The starting design is a helical minibinder of 91 residues that rests its second and third helices against 5-hydroxyisourate hydrolase from a bacterium of the Terrabacteria group. All structures and binding outcomes described here are computational predictions, and none has been measured in an assay.

Target sequence: MSLSTHVLDAALGRPAAGVAVALTAPDGTVREGVTDDDGRIGDLAPGALPGGTYRLRFDTGSYFSATGQAGFYPEVVVAVTVDADRPHTHVPLLLSPFSYSTYRGS

Starting design: HLSLAARVILEIIDRIENSFIRQVEQYPNYGRLKRIIRLLMEDARDNHADADNLKEAKEDLRQELIAIKGIFLAEFGVNLDISEFERELAQ

Modelled complex:
Amino acid sequence: MSLSTHVLDAALGRPAAGVAVALTAPDGTVREGVTDDDGRIGDLAPGALPGGTYRLRFDTGSYFSATGQAGFYPEVVVAVTVDADRPHTHVPLLLSPFSYSTYRGS
Amino acid sequence: HLSLAARVILEIIDRIENSFIRQVEQYPNYGRLKRIIRLLMEDARDNHADADNLKEAKEDLRQELIAIKGIFLAEFGVNLDISEFERELAQ
Repeated sequence: MSLSTHVLDAALGRPAAGVAVALTAPDGTVREGVTDDDGRIGDLAPGALPGGTYRLRFDTGSYFSATGQAGFYPEVVVAVTVDADRPHTHVPLLLSPFSYSTYRGS
Repeated sequence: HLSLAARVILEIIDRIENSFIRQVEQYPNYGRLKRIIRLLMEDARDNHADADNLKEAKEDLRQELIAIKGIFLAEFGVNLDISEFERELAQ
């Protein structure tokens, strides 16, 4: 089973490219990636993940700086439950300078 | 190679996208809202491309629509009507 994310810039209405993301597994192992032009990370967690609590950390402060936005969030950290019985877990982040939303994608 | 479940759920997602775009046409920020809807629906299609259980896929999508409705209301003050699809996805 695998985990993915998708970062969307809700203020600009486009994918958020260049966002550094760190995924911390239940055992403390960390995987890192940077969002591409579509706001995705190709191989952040490609498969064979155990169930448990994972933590996604998004370097939103650097993103806001790079895009000339004055943002409230130096980072966004989201803890999610990964169910080993699901083939895939998708965690989109809808990011604005002073608000964000996340949800379990289908 | 698409399963029957994937074909059905992807068609429903296309209809949802068209409905949401029509619902936001009257808002001053229509261009941005349309782009966000397209991105969210593209995401949903990508995640359902390998669906092999239609009942599970429908329930997952139903929950996703409830989340998107809440986000649009909270972030943009837009009350998306999802009732038609909620009923369809519950079957």

Helix 2 runs across the target's strands and adjoining loops. Binder R32 and R35 hydrogen-bond to the backbone of target A10, L12 and G13, while binder I36, L39 and L40 cover target A10, L8, R14 and P15. Further along, binder D43 hydrogen-bonds to target H6 and H90 and, like binder D46, forms a salt bridge with target R40. Binder N47 and H48 reach the target's terminal S106.

Helix 3 follows the target's C-terminal stretch. Binder D60 pairs with target R86 and R104, binder E64, A67 and I71 lie against target Y103, and binder E75 hydrogen-bonds to target S99 and S101. Each mutant below changes one binder residue and is compared with the template, the best design up to that point.

A44T, in helix 2, is predicted to be very harmful. The alanine only grazes target S106, and with threonine the binder has no reliable placement. A side chain that branches next to the backbone is a poorer helix former and may fit badly here, though there are no new contacts against which to check this.

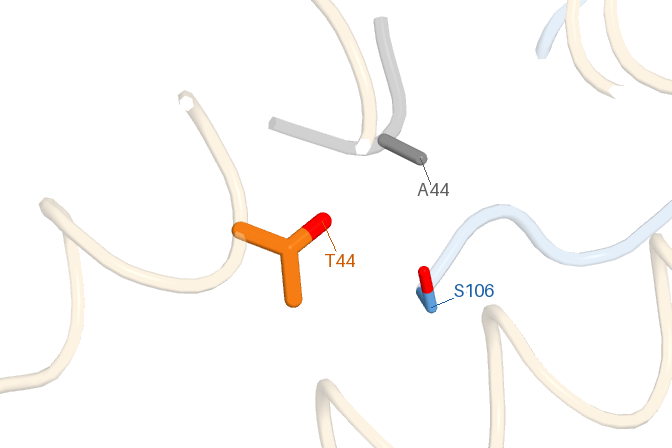
A44T near target S106, with the mutant laid onto the earlier design's pose; in close-ups the old side chain is gray, the new one orange and the target's residues blue. These views use one predicted model apiece and draw its polar contacts as dashes; a bond that most other predictions lack is treated as absent in the text.

D43Y is computed to be neutral, so the template stays. The aspartate's hydrogen bonds to target H6 and H90 and its salt bridge with target R40 are lost. Tyrosine instead lies against H6 and R40 and hydrogen-bonds to the backbone of target D38. Its broad ring and distal hydroxyl seem to compensate for the missing charge.

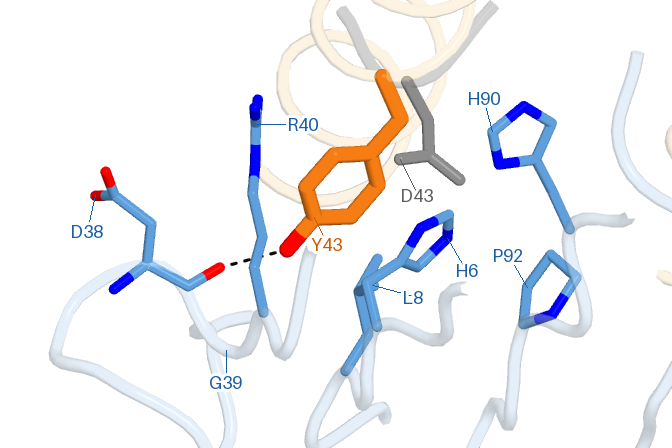
D43Y with target H6, D38, R40 and H90 among the residues drawn.

The mutant N47Q outperforms the template in silico and takes its place. Both amides, near the end of helix 2, rest against target H90 and S106, so the contacts do not explain the gain. Glutamine is longer by one methylene and better suited to a helix, and either property could contribute.

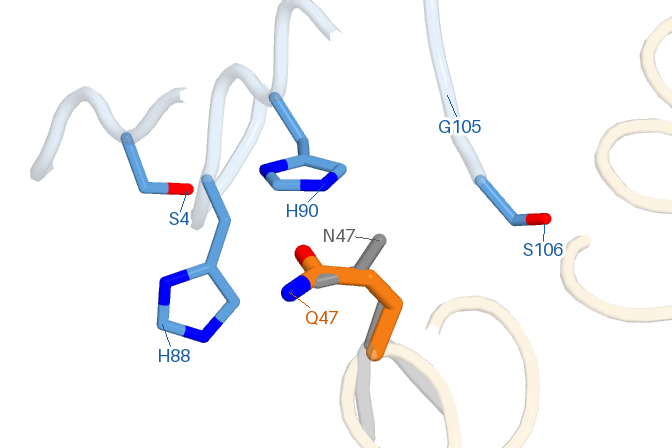
N47Q beside target H88, H90 and S106.

With I71Y, in helix 3, the binder is predicted to bind more weakly, and the change is dropped. Isoleucine sits against target S101 and Y103. Tyrosine keeps S101 but trades Y103 for target L94, which binder L40 now also meets. The contact with Y103 may be worth more than those that replace it.

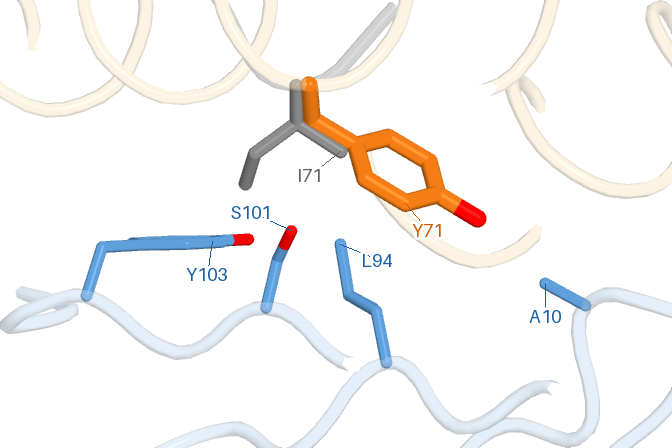
I71Y among target L94, S101 and Y103.

E75R, one turn further along helix 3, is computed to be unfavorable. In the template, the glutamate hydrogen-bonds to target S99. Arginine bonds to target S96, S99 and S101 and also leans on Y100, yet the mutant is not kept. The contacts do not account for this result, a reminder that a longer list of hydrogen bonds need not mean a better design.

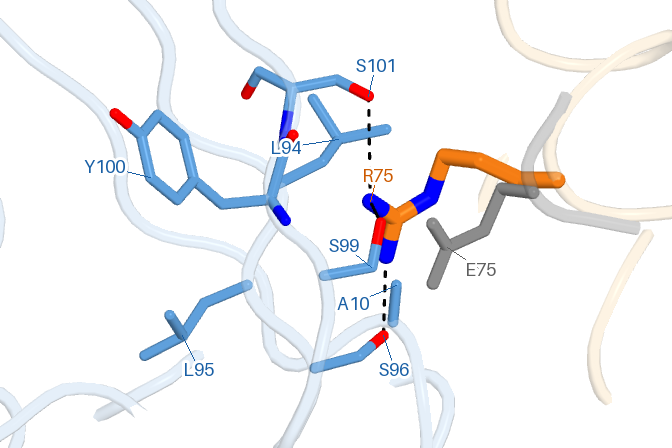
E75R facing target S96, S99, Y100 and S101.

R22E is predicted to be harmless but brings no advantage. The position lies in helix 1, and neither side chain makes lasting contact with the target, which is probably why a charge reversal matters so little. Elsewhere, binder R32 picks up a contact with target A11. The template is unchanged.

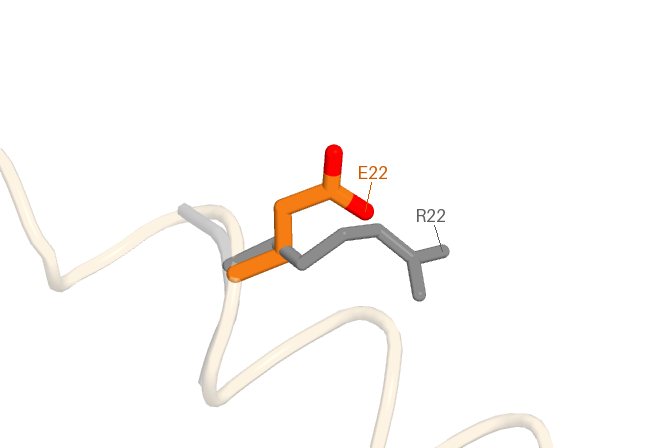
R22E, with no target residue close enough to be drawn.

L40F, in the middle of helix 2, performs about as well as the template in silico and is not adopted. Leucine rests on target L8, whereas phenylalanine reaches target L94 and Y103. One hydrophobic contact is exchanged for others, suggesting that this patch can accept more than one shape of nonpolar side chain.

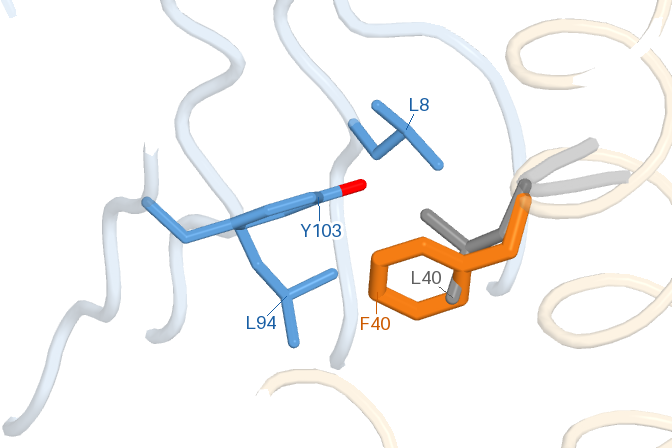
L40F between target L8, L94 and Y103.

A44R is predicted to bind more tightly and is carried forward alongside N47Q. The alanine has no persistent partner in this template. Arginine extends to the target's C-terminal loop, hydrogen-bonding to Y103 and to the backbone of G105, against which it also lies. These contacts appear to outweigh those that binder Q47 and H48 give up with target S106. Unlike threonine, arginine is slender near the backbone and long enough to bring hydrogen-bond donors to the loop.

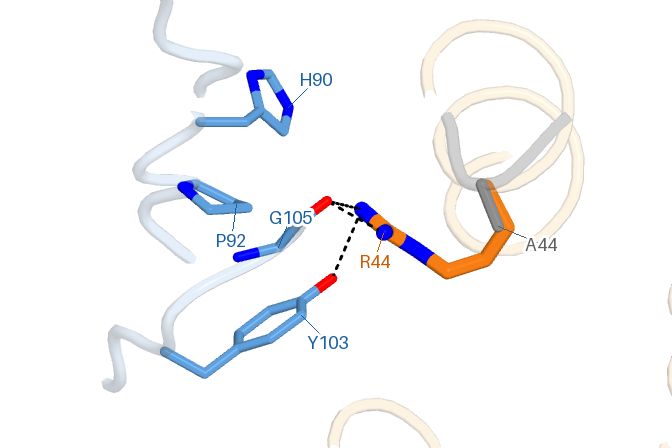
A44R with target H90, P92, Y103 and G105.

On the template that now carries R44, E75R is predicted to be severely harmful. The glutamate's hydrogen bond to target S99 is removed, and the mutant cannot be placed on the target with any certainty. The same change thus loses in both backgrounds, which points to a preference for the shorter, acidic side chain, although the cause remains unclear.

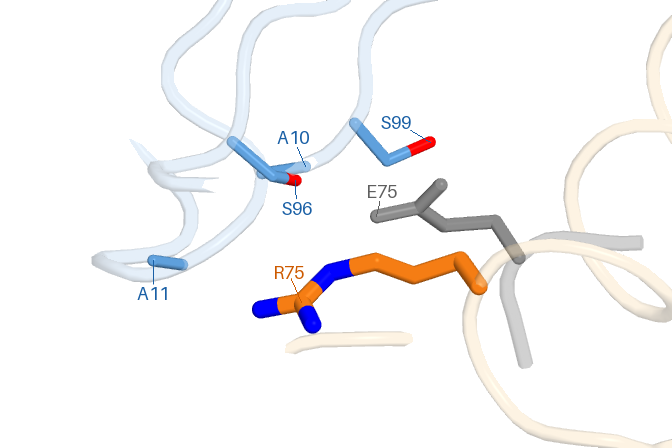
E75R near target A10, A11, S96 and S99.

I71N underperforms by a wide margin in silico. Asparagine keeps the isoleucine's contact with target S101 but not that with Y103. The effects spread: binder R32 loses its backbone bond to target A10, and binder R44 lets go of target G105. New contacts from binder I36, E64 and F76, to target G13, Y103 and A10 respectively, do not rescue it. Since tyrosine also lost Y103, a branched hydrophobic residue that reaches this ring is plausibly what position 71 needs.

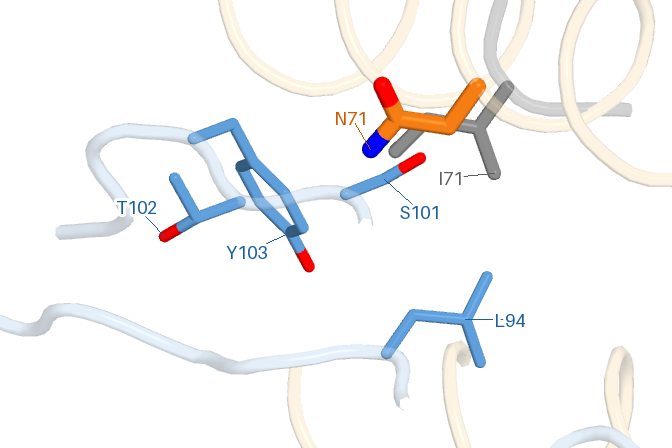
I71N beside target L94, S101 and Y103.

R32M, early in helix 2, is computed to be unfavorable. Arginine hydrogen-bonds to the backbone of target A10 and rests on A11. Methionine cannot donate that bond and only brushes target A10, A11 and G13, apparently offering too little in exchange. The template keeps its arginine.

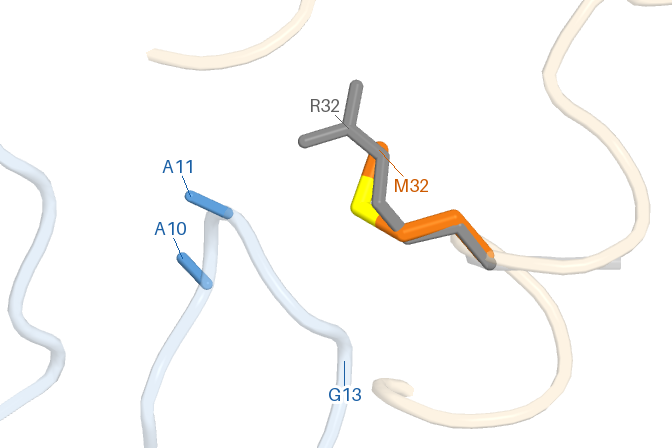
R32M next to target A10, A11 and G13.

The mutant Q47E is predicted to bind much more weakly. Glutamate keeps the glutamine's contact with target H90 and adds a hydrogen bond to target H88, but binder R44 loses its hold on target G105. The two side chains are nearly identical in shape, so charge is the likely cause. An acid one turn from R44 might draw that arginine away from the target.

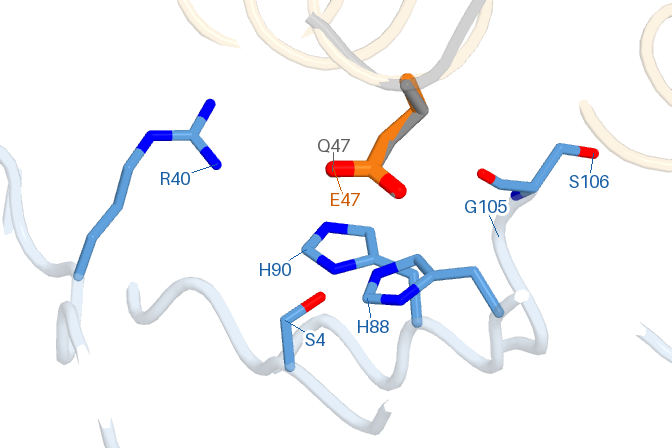
Q47E with target H88, H90, G105 and S106.

R32L is computed to be favorable and joins the template. Leucine gives up the arginine's backbone bond to target A10 and makes only glancing contact with target A10 through G13, while binder R35 gains a contact with G13. The lost bond is evidently dispensable, so it cannot alone explain the methionine result. A more compact side chain may let R35 settle against the target, but the contacts do not clearly show why leucine and methionine differ.

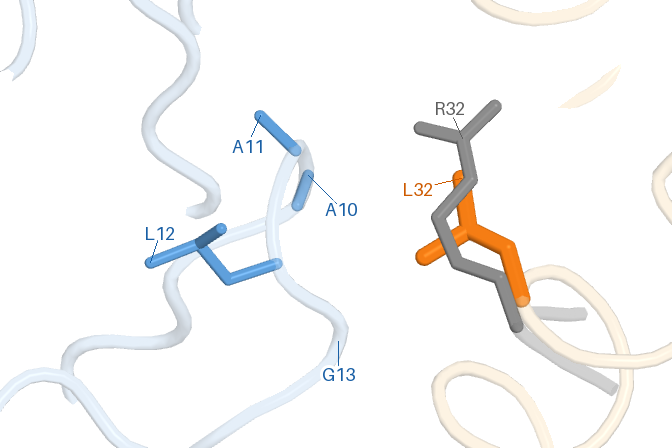
R32L along target A10, A11, L12 and G13.

L40I is predicted to make little difference and is not kept. In this template, leucine lies against target L8 and L94. Isoleucine touches these and target Y103 only lightly, and binder R35 loses its close contact with target G13. Together with the phenylalanine mutant, this suggests that position 40 is forgiving among hydrophobic residues.

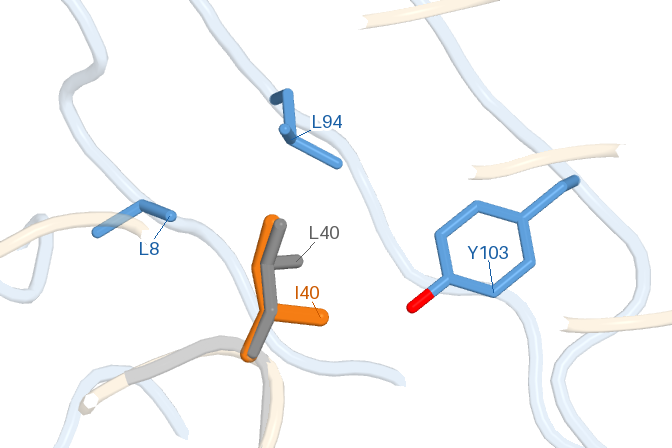
L40I facing target L8, L94 and Y103.

The reversion R44A underperforms the template in silico. Alanine makes none of the arginine's hydrogen bonds or close contacts with target Y103 and G105. Binder H48 and E64 regain hydrogen bonds to target S106, but these seem a poor substitute. The arginine stays, its predicted benefit now seen with leucine at position 32 as well.

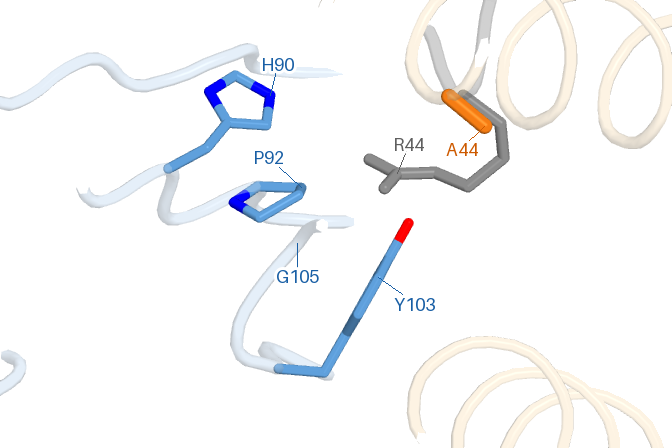
R44A with target H90, P92, Y103 and G105.

I36V, in helix 2, is computed to be strongly unfavorable. Isoleucine sits firmly on target A10, whereas valine, one carbon smaller, only skims target A10, G13 and L94. Two turns away, binder R44 also loses its hydrogen bond to target Y103. The isoleucine's extra reach may therefore help seat the whole helix.

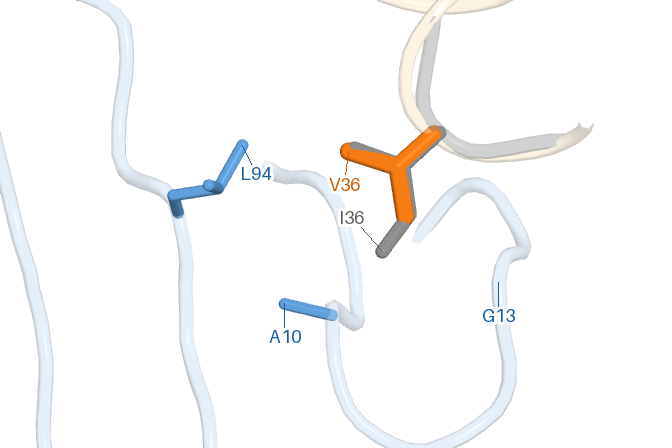
I36V near target A10, G13 and L94.

D43T is predicted to be very harmful and is rejected. The aspartate lies against target H6 and H90, hydrogen-bonds to H90 and pairs with target R40. With threonine, no dependable binding arrangement emerges. Because tyrosine was tolerated in an earlier template, the loss of charge is unlikely to be the whole explanation. Threonine probably lacks the reach to form replacement contacts, and its branching may also disfavor the helix.

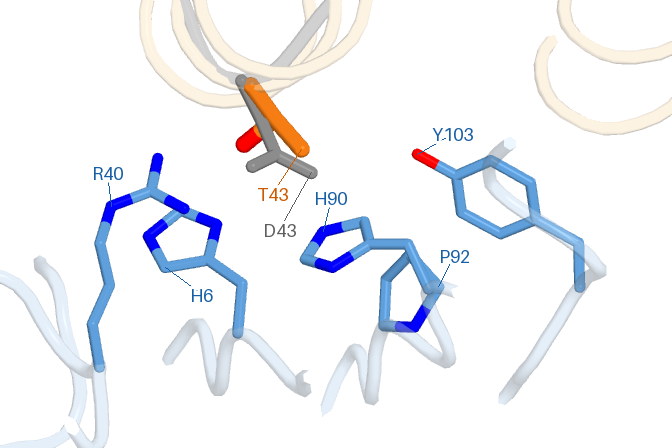
D43T, laid onto the earlier design's pose, with target H6, R40 and H90.

The best design overall is R32L+A44R+N47Q, with all its changes in helix 2. It is predicted to bind far more tightly than the starting design, and its interface is modelled with confidence.

Final design: HLSLAARVILEIIDRIENSFIRQVEQYPNYGLLKRIIRLLMEDRRDQHADADNLKEAKEDLRQELIAIKGIFLAEFGVNLDISEFERELAQ

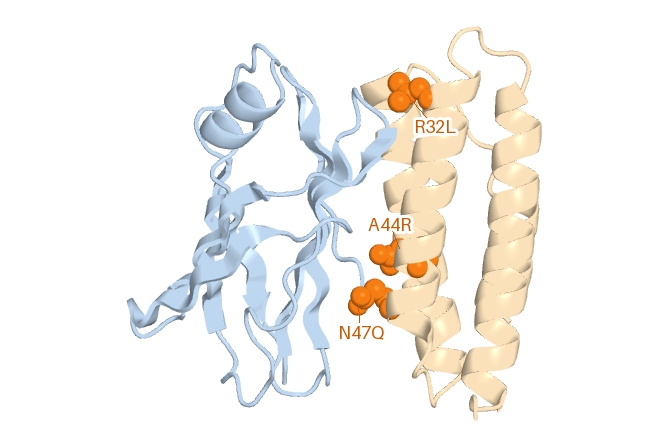
The whole final complex, with the target pale blue, the binder pale orange and the side chains that differ from the start as orange spheres.

The predictions favor a binder that covers the target's hydrophobic patch with well-fitted aliphatic residues. Isoleucine is preferred at binder position 36, over target A10, and at 71, against target L94, S101 and Y103. Binder position 40 accepts leucine, isoleucine or phenylalanine, while leucine does best of the residues tried at 32.

Around this patch, they favor long hydrogen-bond donors and selected acids. Arginine at binder position 44 reaches target Y103 and G105, and neutral glutamine at 47 lies on target H90. Aspartate at 43 engages target H90 and R40, with tyrosine a comparable alternative, and glutamate at 75 meets target S96 and S99. Binder R35, L39, D46, D60, E64, A67 and I68 also contribute contacts, although their requirements are untested. The choices the predictions advise against are threonine at binder positions 43 and 44, valine at 36, methionine at 32, glutamate at 47, arginine at 75, and tyrosine or asparagine at 71.